# Antibody substitutions against a tetratricopeptide TPR_1 repeat-containing protein

The target, a TPR_1 repeat-containing protein from *Runella slithyformis*: MNSGQYVKAIESYLKAIKFKHDFHEAYYNMGVAYANLGQYENAIKSCQNAIDIKSDYHEAYNNMGVSYANLGQKGQALQCYLKSQALGGDAYNLACWYAVEGQKTEALRWLRQALDKQQISLTHLAQDADWDGLREDAEFKALVANY

The starting antibody Fv, numbered sequentially along each chain: VH: QVQLQQSDAELVKPGASVKISCKASGYTFTSYEIHWVKQKPEQGLEWIGYIDPSNGITKYNEKFKGKATLTADKSSSTAYMQLNSLTSEDSAVYFCKMGSTAYWGQGTTLTVSS VL: DIVMTQSQKFMSTSLGNRVSVTCKASQNVDSLLAWFQQKPGQSPKTLIYSASNRFSGVPDRFTGSGSGTDFTLTINNVQSEDLAEYFCQQYYGVPFTFGGGTKLEIK

Co-folded model of the target and the binder:
Amino acid sequence: MNSGQYVKAIESYLKAIKFKHDFHEAYYNMGVAYANLGQYENAIKSCQNAIDIKSDYHEAYNNMGVSYANLGQKGQALQCYLKSQALGGDAYNLACWYAVEGQKTEALRWLRQALDKQQISLTHLAQDADWDGLREDAEFKALVANY
Amino acid sequence: QVQLQQSDAELVKPGASVKISCKASGYTFTSYEIHWVKQKPEQGLEWIGYIDPSNGITKYNEKFKGKATLTADKSSSTAYMQLNSLTSEDSAVYFCKMGSTAYWGQGTTLTVSS
Amino acid sequence: DIVMTQSQKFMSTSLGNRVSVTCKASQNVDSLLAWFQQKPGQSPKTLIYSASNRFSGVPDRFTGSGSGTDFTLTINNVQSEDLAEYFCQQYYGVPFTFGGGTKLEIK
Repeated sequence: MNSGQYVKAIESYLKAIKFKHDFHEAYYNMGVAYANLGQYENAIKSCQNAIDIKSDYHEAYNNMGVSYANLGQKGQALQCYLKSQALGGDAYNLACWYAVEGQKTEALRWLRQALDKQQISLTHLAQDADWDGLREDAEFKALVANY
Repeated sequence: QVQLQQSDAELVKPGASVKISCKASGYTFTSYEIHWVKQKPEQGLEWIGYIDPSNGITKYNEKFKGKATLTADKSSSTAYMQLNSLTSEDSAVYFCKMGSTAYWGQGTTLTVSS
Repeated sequence: DIVMTQSQKFMSTSLGNRVSVTCKASQNVDSLLAWFQQKPGQSPKTLIYSASNRFSGVPDRFTGSGSGTDFTLTINNVQSEDLAEYFCQQYYGVPFTFGGGTKLEIK
């Protein structure tokens, strides 16, 4: 999928919003498109608009967190991931945040939850570079071996 | 044992450029950001920026945009900081650091002298 | 930018005493606050991350506390090797700013 396709998708969502201003899915999908273009500030604004309409929209919190992380706003990313998880979203990006920050105890705590709830596969986990710093860790290996 | 080994001290003339290296060992290089920090004598610490070695993404303190360029070479597990258009204000010790809160390099002293 | 303020630039104490180094953020940084120790002529070393967690190999006489905007590094039973400068740094958001430092002297 190329950047021209994302630009056209955003144009369509903007037209949809003009006809229905409380269309939270359009705001969310526009946020996803902005993030794929690397326009993380616009992605955050779009995700926030979706959340303003649907306050329990954990997918929008999760994607807003990803955009904050790409901007280097580590604290706001964490707040978004915590909120997403608290609203019923998966715990995997929260676990990844702790792993990338080298905080093993919290990383493994949330990874266990994500694995218990089948929010991440062992195949995907094995390929995700966010965990490269922990692959040889005895506690990480012991955790993964149970699944 | 985690180690960040930085290149030797540099003495350069104003207007030149310099490239400081930071070679990582004892951990998986791509798993942590490499941060760069400036310290002038008798002064505090300034955060310059970081690079994510897994994908090459950088973030800079606005004060250092255009001054510093951060790169990483996965094959040698080495991060680099290039400083351009050097002035006496760039004379400092420069540190690399593993992630937000982990290990520090030994520092590289840069002296810009006419 | 988040301004980190260490209001005590110099502190002097005796061996065995308890000292507290303070750091104030201009806005909330949650617990994303680290403390570093820099001995004369050396690179900084990490003491505390996440406001209160000791980094590997750090003696338990070093403790961190606080959250939000007000943070404290406490050194119990001060030893001669604690002669250093102490810096806080927030890593809540870019730019990741440092406090101005607190130099600890031992009489």

All structures and binding outcomes here come from computer prediction, and none from laboratory measurement.

## Candidate 1

VL Asp30 hydrogen-bonds to target Gln79, VL Leu32 rests against target Trp97, and VH Ile57 has no lasting contact. What does VH I57L / VL D30F / VL L32I do?

It gives a far poorer predicted binder, with no reliable placement on the target. Phenylalanine cannot make aspartate's hydrogen bond, and isoleucine may fit the tryptophan less well, but their effects cannot be separated.

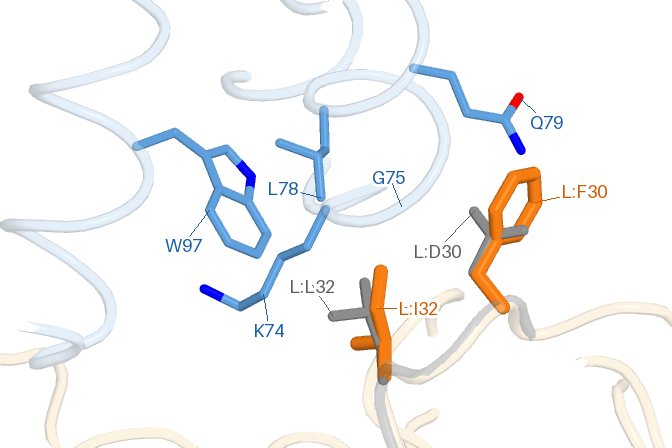
VL D30F / VL L32I overlaid on the earlier design's pose near target Gln79 and Trp97, with old side chains gray, new ones orange and target residues blue. Only one of the repeated predictions is pictured each time, with dashes for its possible hydrogen bonds; the text follows the consensus of the predictions, so the two can differ.

## Candidate 2

VH Ser100 hydrogen-bonds to target Glu101, while VL Tyr91 grazes target Lys74, Glu101 and Gln103. VL Tyr92 lies against target Gly75 and Gln76, hydrogen-bonds to Gln79, and pairs its backbone with that of Lys74 and Gly75. How does VH S100K / VL Y91K / VL Y92R fare?

The calculation strongly disfavors it and finds no dependable binding mode. Three new positive charges around target Lys74 may be costly, as may losing two aromatic rings.

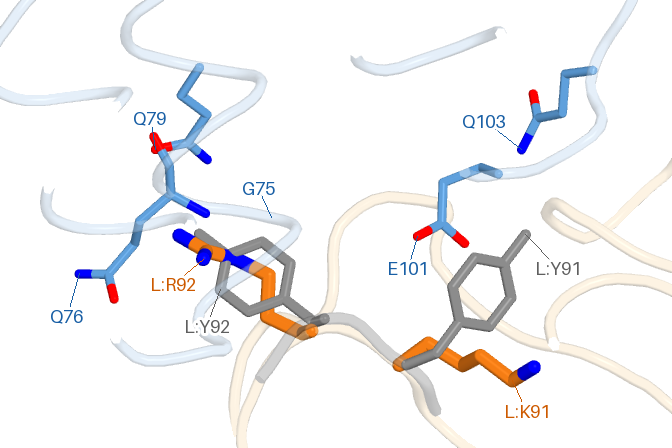
VL Y92R / VL Y91K overlaid on the earlier design's pose, with target Gly75, Gln76, Gln79, Glu101 and Gln103.

## Candidate 3

VH Asp52, in CDR-H2, makes no steady contact with the target. What follows from the charge reversal VH D52R?

The result is a better predicted binder and becomes the best design so far. Arg52 sits near target Lys74, a pairing of like charges, so the contacts do not explain the gain.

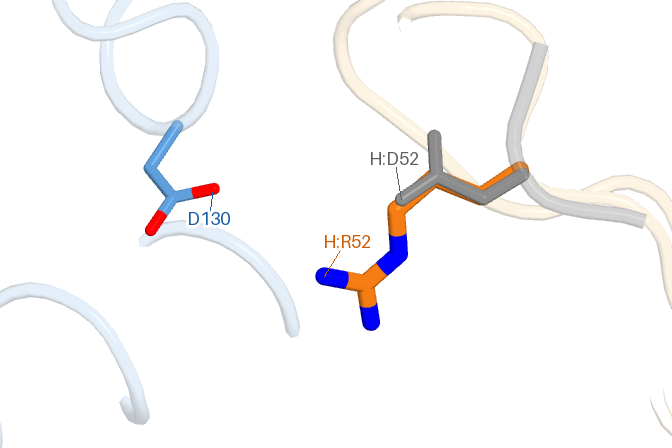
VH D52R with target Asp130.

## Candidate 4

VL Tyr49, a framework residue, leans on target Gln103. VH Ser100 and VL Tyr92 hydrogen-bond to target Glu101 and Gln79, respectively. What comes of VH S100E / VL Y49R / VL Y92F?

This candidate is heavily disfavored by the calculation, and its position on the target is uncertain. Glu100 could repel target Glu101, and Phe92 keeps the ring but lacks a hydroxyl for hydrogen bonding. Arg49 may also contribute.

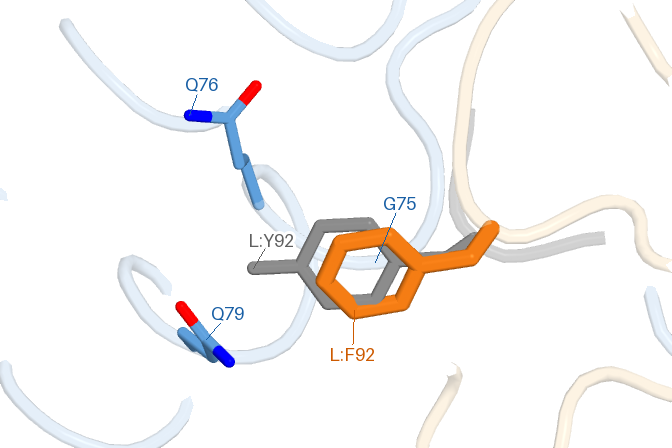
VL Y92F with target Gly75, Gln76 and Gln79.

## Candidate 5

VL Asp30 and VL Tyr92 both hydrogen-bond to target Gln79, and the tyrosine also covers Gly75 and Gln76. What is the effect of VL D30N / VL Y92A?

Predicted binding is much poorer. Ala92 keeps the backbone hydrogen bonds but loses the packing, and Asn30 touches Gln79 without bonding to it. New hydrogen bonds from VH Ser31 to the target Gly133 backbone and VH Ser100 to target Lys74 apparently cannot compensate. Backbone pairing alone seems insufficient here.

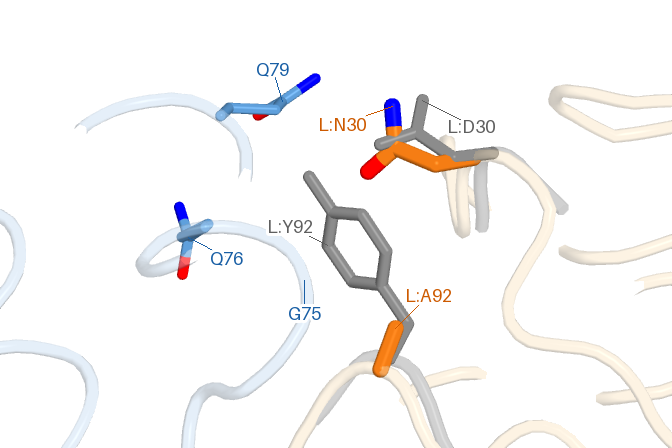
VL Y92A / VL D30N with target Gly75, Gln76 and Gln79.

## Candidate 6

In CDR-L3, VL Gly93 skims the target from Gly72 to Lys74, and VL Val94 meets Gly72 through packing and a backbone hydrogen bond. Where does VL G93E / VL V94T lead?

It leads to a much poorer predicted binder. Glu93 presses against target Gln73 and Thr94 hydrogen-bonds to it, but the backbone bond to Gly72 disappears. VH Thr30 and Ser31 also lose contacts with target Asp132, although Ser31 gains a bond to Gly133. The substitutions may shift the whole Fv.

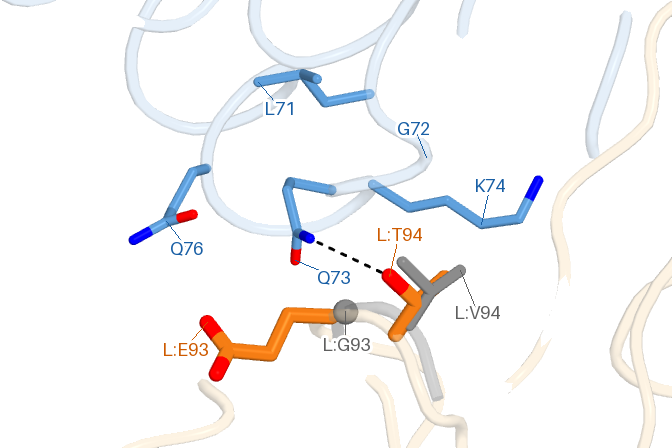
VL V94T / VL G93E with target Gly72, Gln73 and neighboring residues.

## Candidate 7

VL Asn53, in CDR-L2, has no persistent target contact. What does VL N53T do?

Predicted binding is essentially unchanged, and the substitution is not kept. Thr53 also makes no steady contact, which probably explains the indifference.

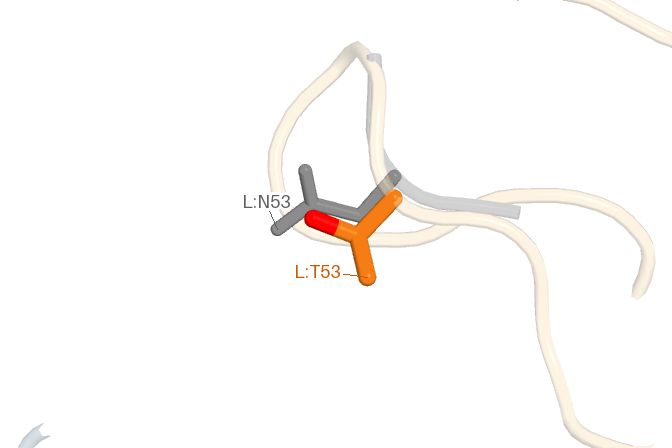
VL N53T, with no target residue close enough to draw.

## Candidate 8

VH Tyr32 rests on target Gly102, VH Ser100 bonds to target Glu101, and VL Leu32 meets target Trp97. How does VH Y32A / VH S100A / VL L32F compare?

The calculation disfavors it by a wide margin and settles on no trustworthy complex. The alanines remove a ring and a hydrogen-bonding hydroxyl, while phenylalanine may crowd Trp97. Any of these could be responsible.

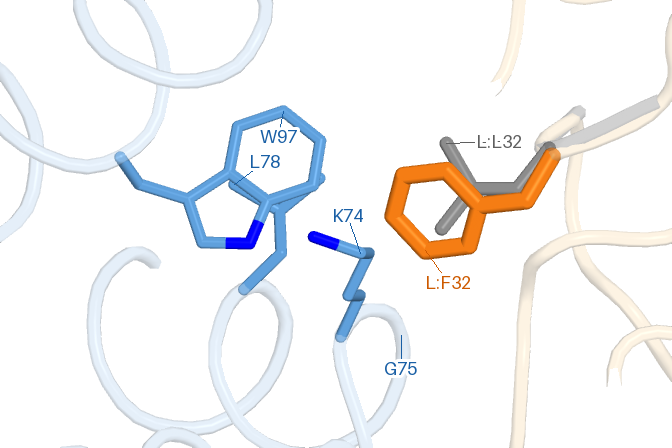
VL L32F overlaid on the earlier design's pose, with target Lys74, Gly75, Leu78 and Trp97.

## Candidate 9

VH Tyr50 just reaches target Gly72, while VH Tyr32 and VH Ser100 engage target Gly102 and Glu101. What happens with VH Y32R / VH Y50F / VH S100G?

A far poorer predicted binder results. Arg32 only brushes target Ala99, Val100 and Gly102, Phe50 has no steady contact, and Gly100 cannot replace serine's side-chain hydrogen bond. Looser contact at all three sites plausibly explains the decline.

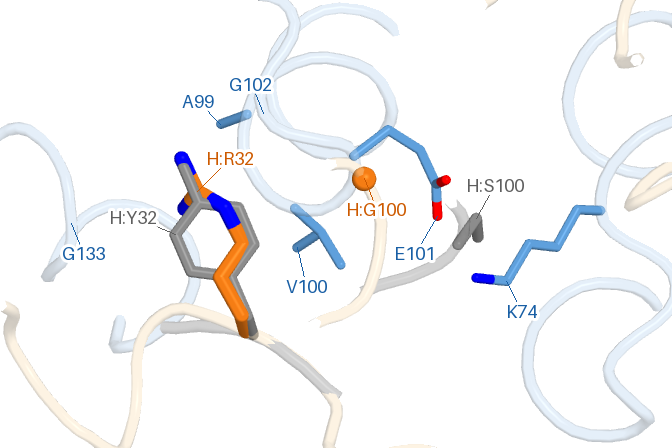
VH Y32R / VH S100G with target Ala99, Val100, Glu101 and Gly102.

## Candidate 10

VH Thr30 hydrogen-bonds to target Asp132, and VL Asn53 has no regular partner. What does VH T30S / VL N53K bring?

The calculation favors the pair, which is carried into the best design so far. Ser30 only grazes Asp132, Lys53 only grazes target Gln103, and VL Ser50 loses its hydrogen bond to Gln103. These contacts do not account for the improvement, and neither substitution can be credited alone.

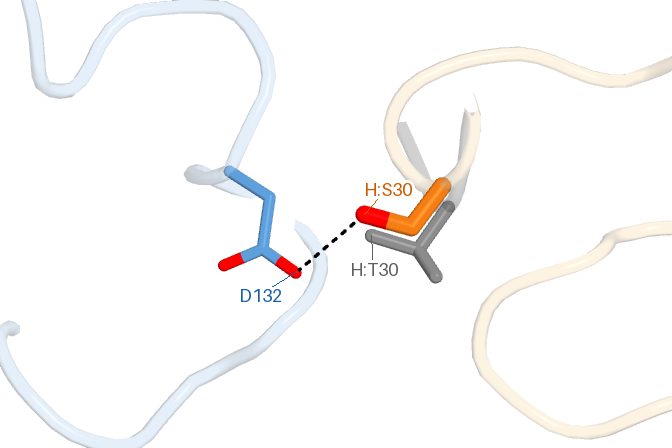
VH T30S with target Asp132.

## Candidate 11

VH Thr28 lightly touches target Asp132, and VL Tyr49 lies against target Gln103. VH Lys59 hydrogen-bonds to the target Asn70 backbone and rests on Leu71. How does VH T28S / VH K59T / VL Y49H perform?

It is a better predicted binder, and all three substitutions join the best design so far. Ser28 settles against Asp132, while Thr59 and His49 keep only faint contacts. VH Ser31 gains a hydrogen bond to the target Gly133 backbone, and VH Tyr32 trades packing on Gly102 for Gly133. The smaller side chains may together let CDR-H1 seat more closely.

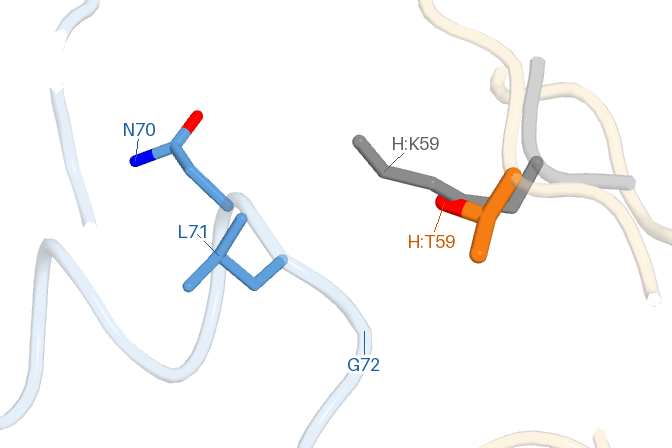
VH K59T with target Asn70, Leu71 and Gly72.

## Candidate 12

VH Ser100 still bonds to target Glu101, VL Leu32 meets target Trp97, and VL Tyr92 covers target Gly75 and Gln76. What is predicted for VH S100H / VL L32I / VL Y92R?

Predicted binding is far poorer, with no convincing docked arrangement. Histidine may be too bulky for serine's place, and the other substitutions reshape two packing contacts. Their individual costs remain unknown.

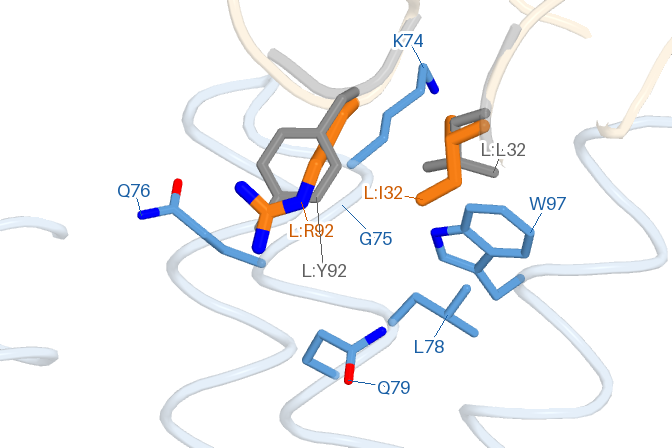
VL Y92R / VL L32I with target Gly75, Gln76, Gln79 and Trp97.

## Candidate 13

VH Ser28 lies against target Asp132, and VH Tyr32 against target Val100 and Gly133. VH Glu33 forms a salt bridge with target Lys74, though it is also near Glu101. What does VH S28T / VH Y32F / VH E33R produce?

The calculation strongly disfavors it and cannot place it reliably. Arg33 would turn attraction to Lys74 into repulsion, a likely cause, though the other substitutions may share the blame.

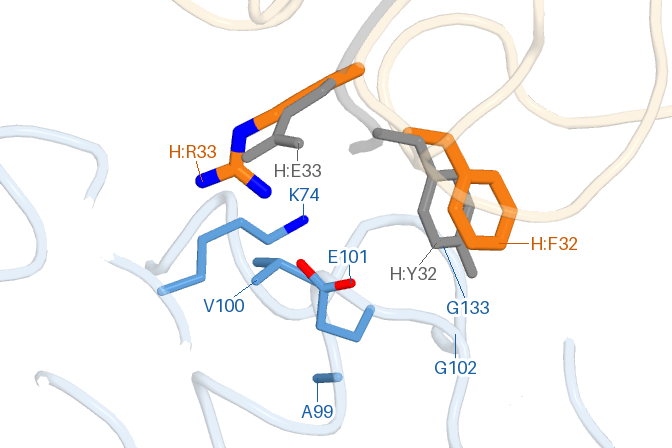
VH E33R / VH Y32F with target Lys74, Val100, Glu101 and Gly133.

## Candidate 14

VH Ser31 touches target Asp132 and hydrogen-bonds to the Gly133 backbone. What does VH S31N do?

It makes a poorer predicted binder. Asn31 packs against both residues and bonds to both backbones, but VH Tyr32 loses its contact with Gly133. The larger side chain may displace its neighbor, offsetting its own added contacts.

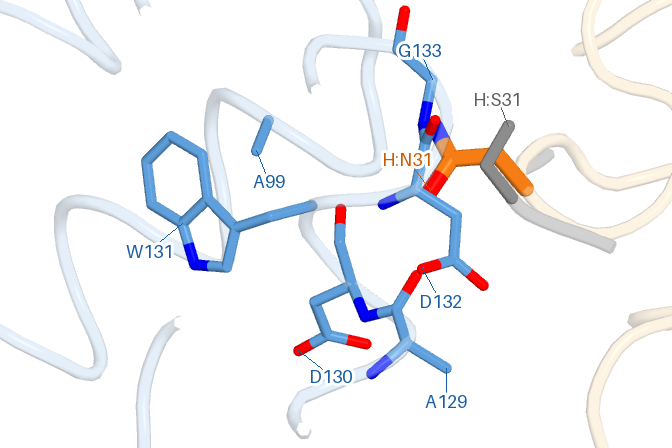
VH S31N with target Asp132, Gly133 and nearby residues.

## What the predictions favor

Candidate 11 is the best overall, a far better predicted binder than the start, with a confidently modelled interface. It carries VH T28S / VH T30S / VH D52R / VH K59T / VL Y49H / VL N53K.

Its sequence: VH: QVQLQQSDAELVKPGASVKISCKASGYSFSSYEIHWVKQKPEQGLEWIGYIRPSNGITTYNEKFKGKATLTADKSSSTAYMQLNSLTSEDSAVYFCKMGSTAYWGQGTTLTVSS VL: DIVMTQSQKFMSTSLGNRVSVTCKASQNVDSLLAWFQQKPGQSPKTLIHSASKRFSGVPDRFTGSGSGTDFTLTINNVQSEDLAEYFCQQYYGVPFTFGGGTKLEIK

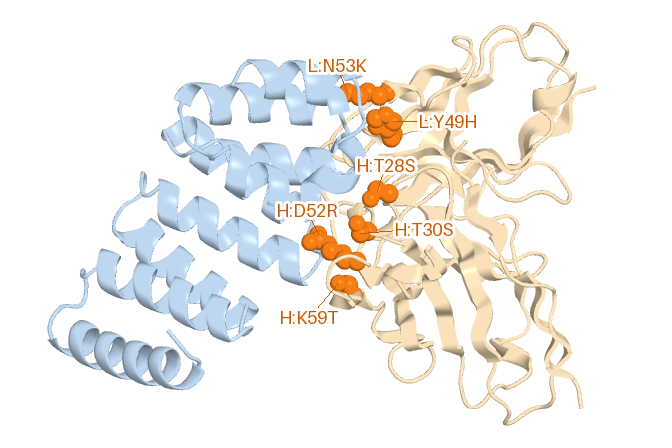
The final complex, with the target pale blue, the binder pale orange and side chains that differ from the start as orange spheres.

Around target Asp132 and Gly133, the predictions favor small hydroxyl side chains at VH 28, 30 and 31, with VH Tyr32 against Val100 and Gly133. In the final model, VH Ser30 does hydrogen-bond to Asp132, as VL Ser50 does to target Gln103. Arginine is favored over aspartate at VH 52, for unclear reasons.

Centrally, target Lys74 pairs with the acidic VH Glu33 and the aromatic VL Phe96, while target Glu101 takes a hydrogen bond from the small, polar VH Ser100. VL Tyr92 supplies a ring and backbone pairing along target Lys74 to Gln76, and VL Gly93 and Val94 fit the adjoining loop. VL Asp30 offers target Gln79 a hydrogen-bond acceptor, and VL Leu32 gives target Trp97 a nonpolar partner.

The predictions argue against enlarging VH Ser31, reversing the charge of VH Glu33, or disturbing CDR-L3. Every candidate replacing VH Tyr32, VH Ser100, VL Asp30, VL Leu32 or VL Tyr92 is also strongly disfavored, though always with other substitutions present, so the need for each residue remains an inference.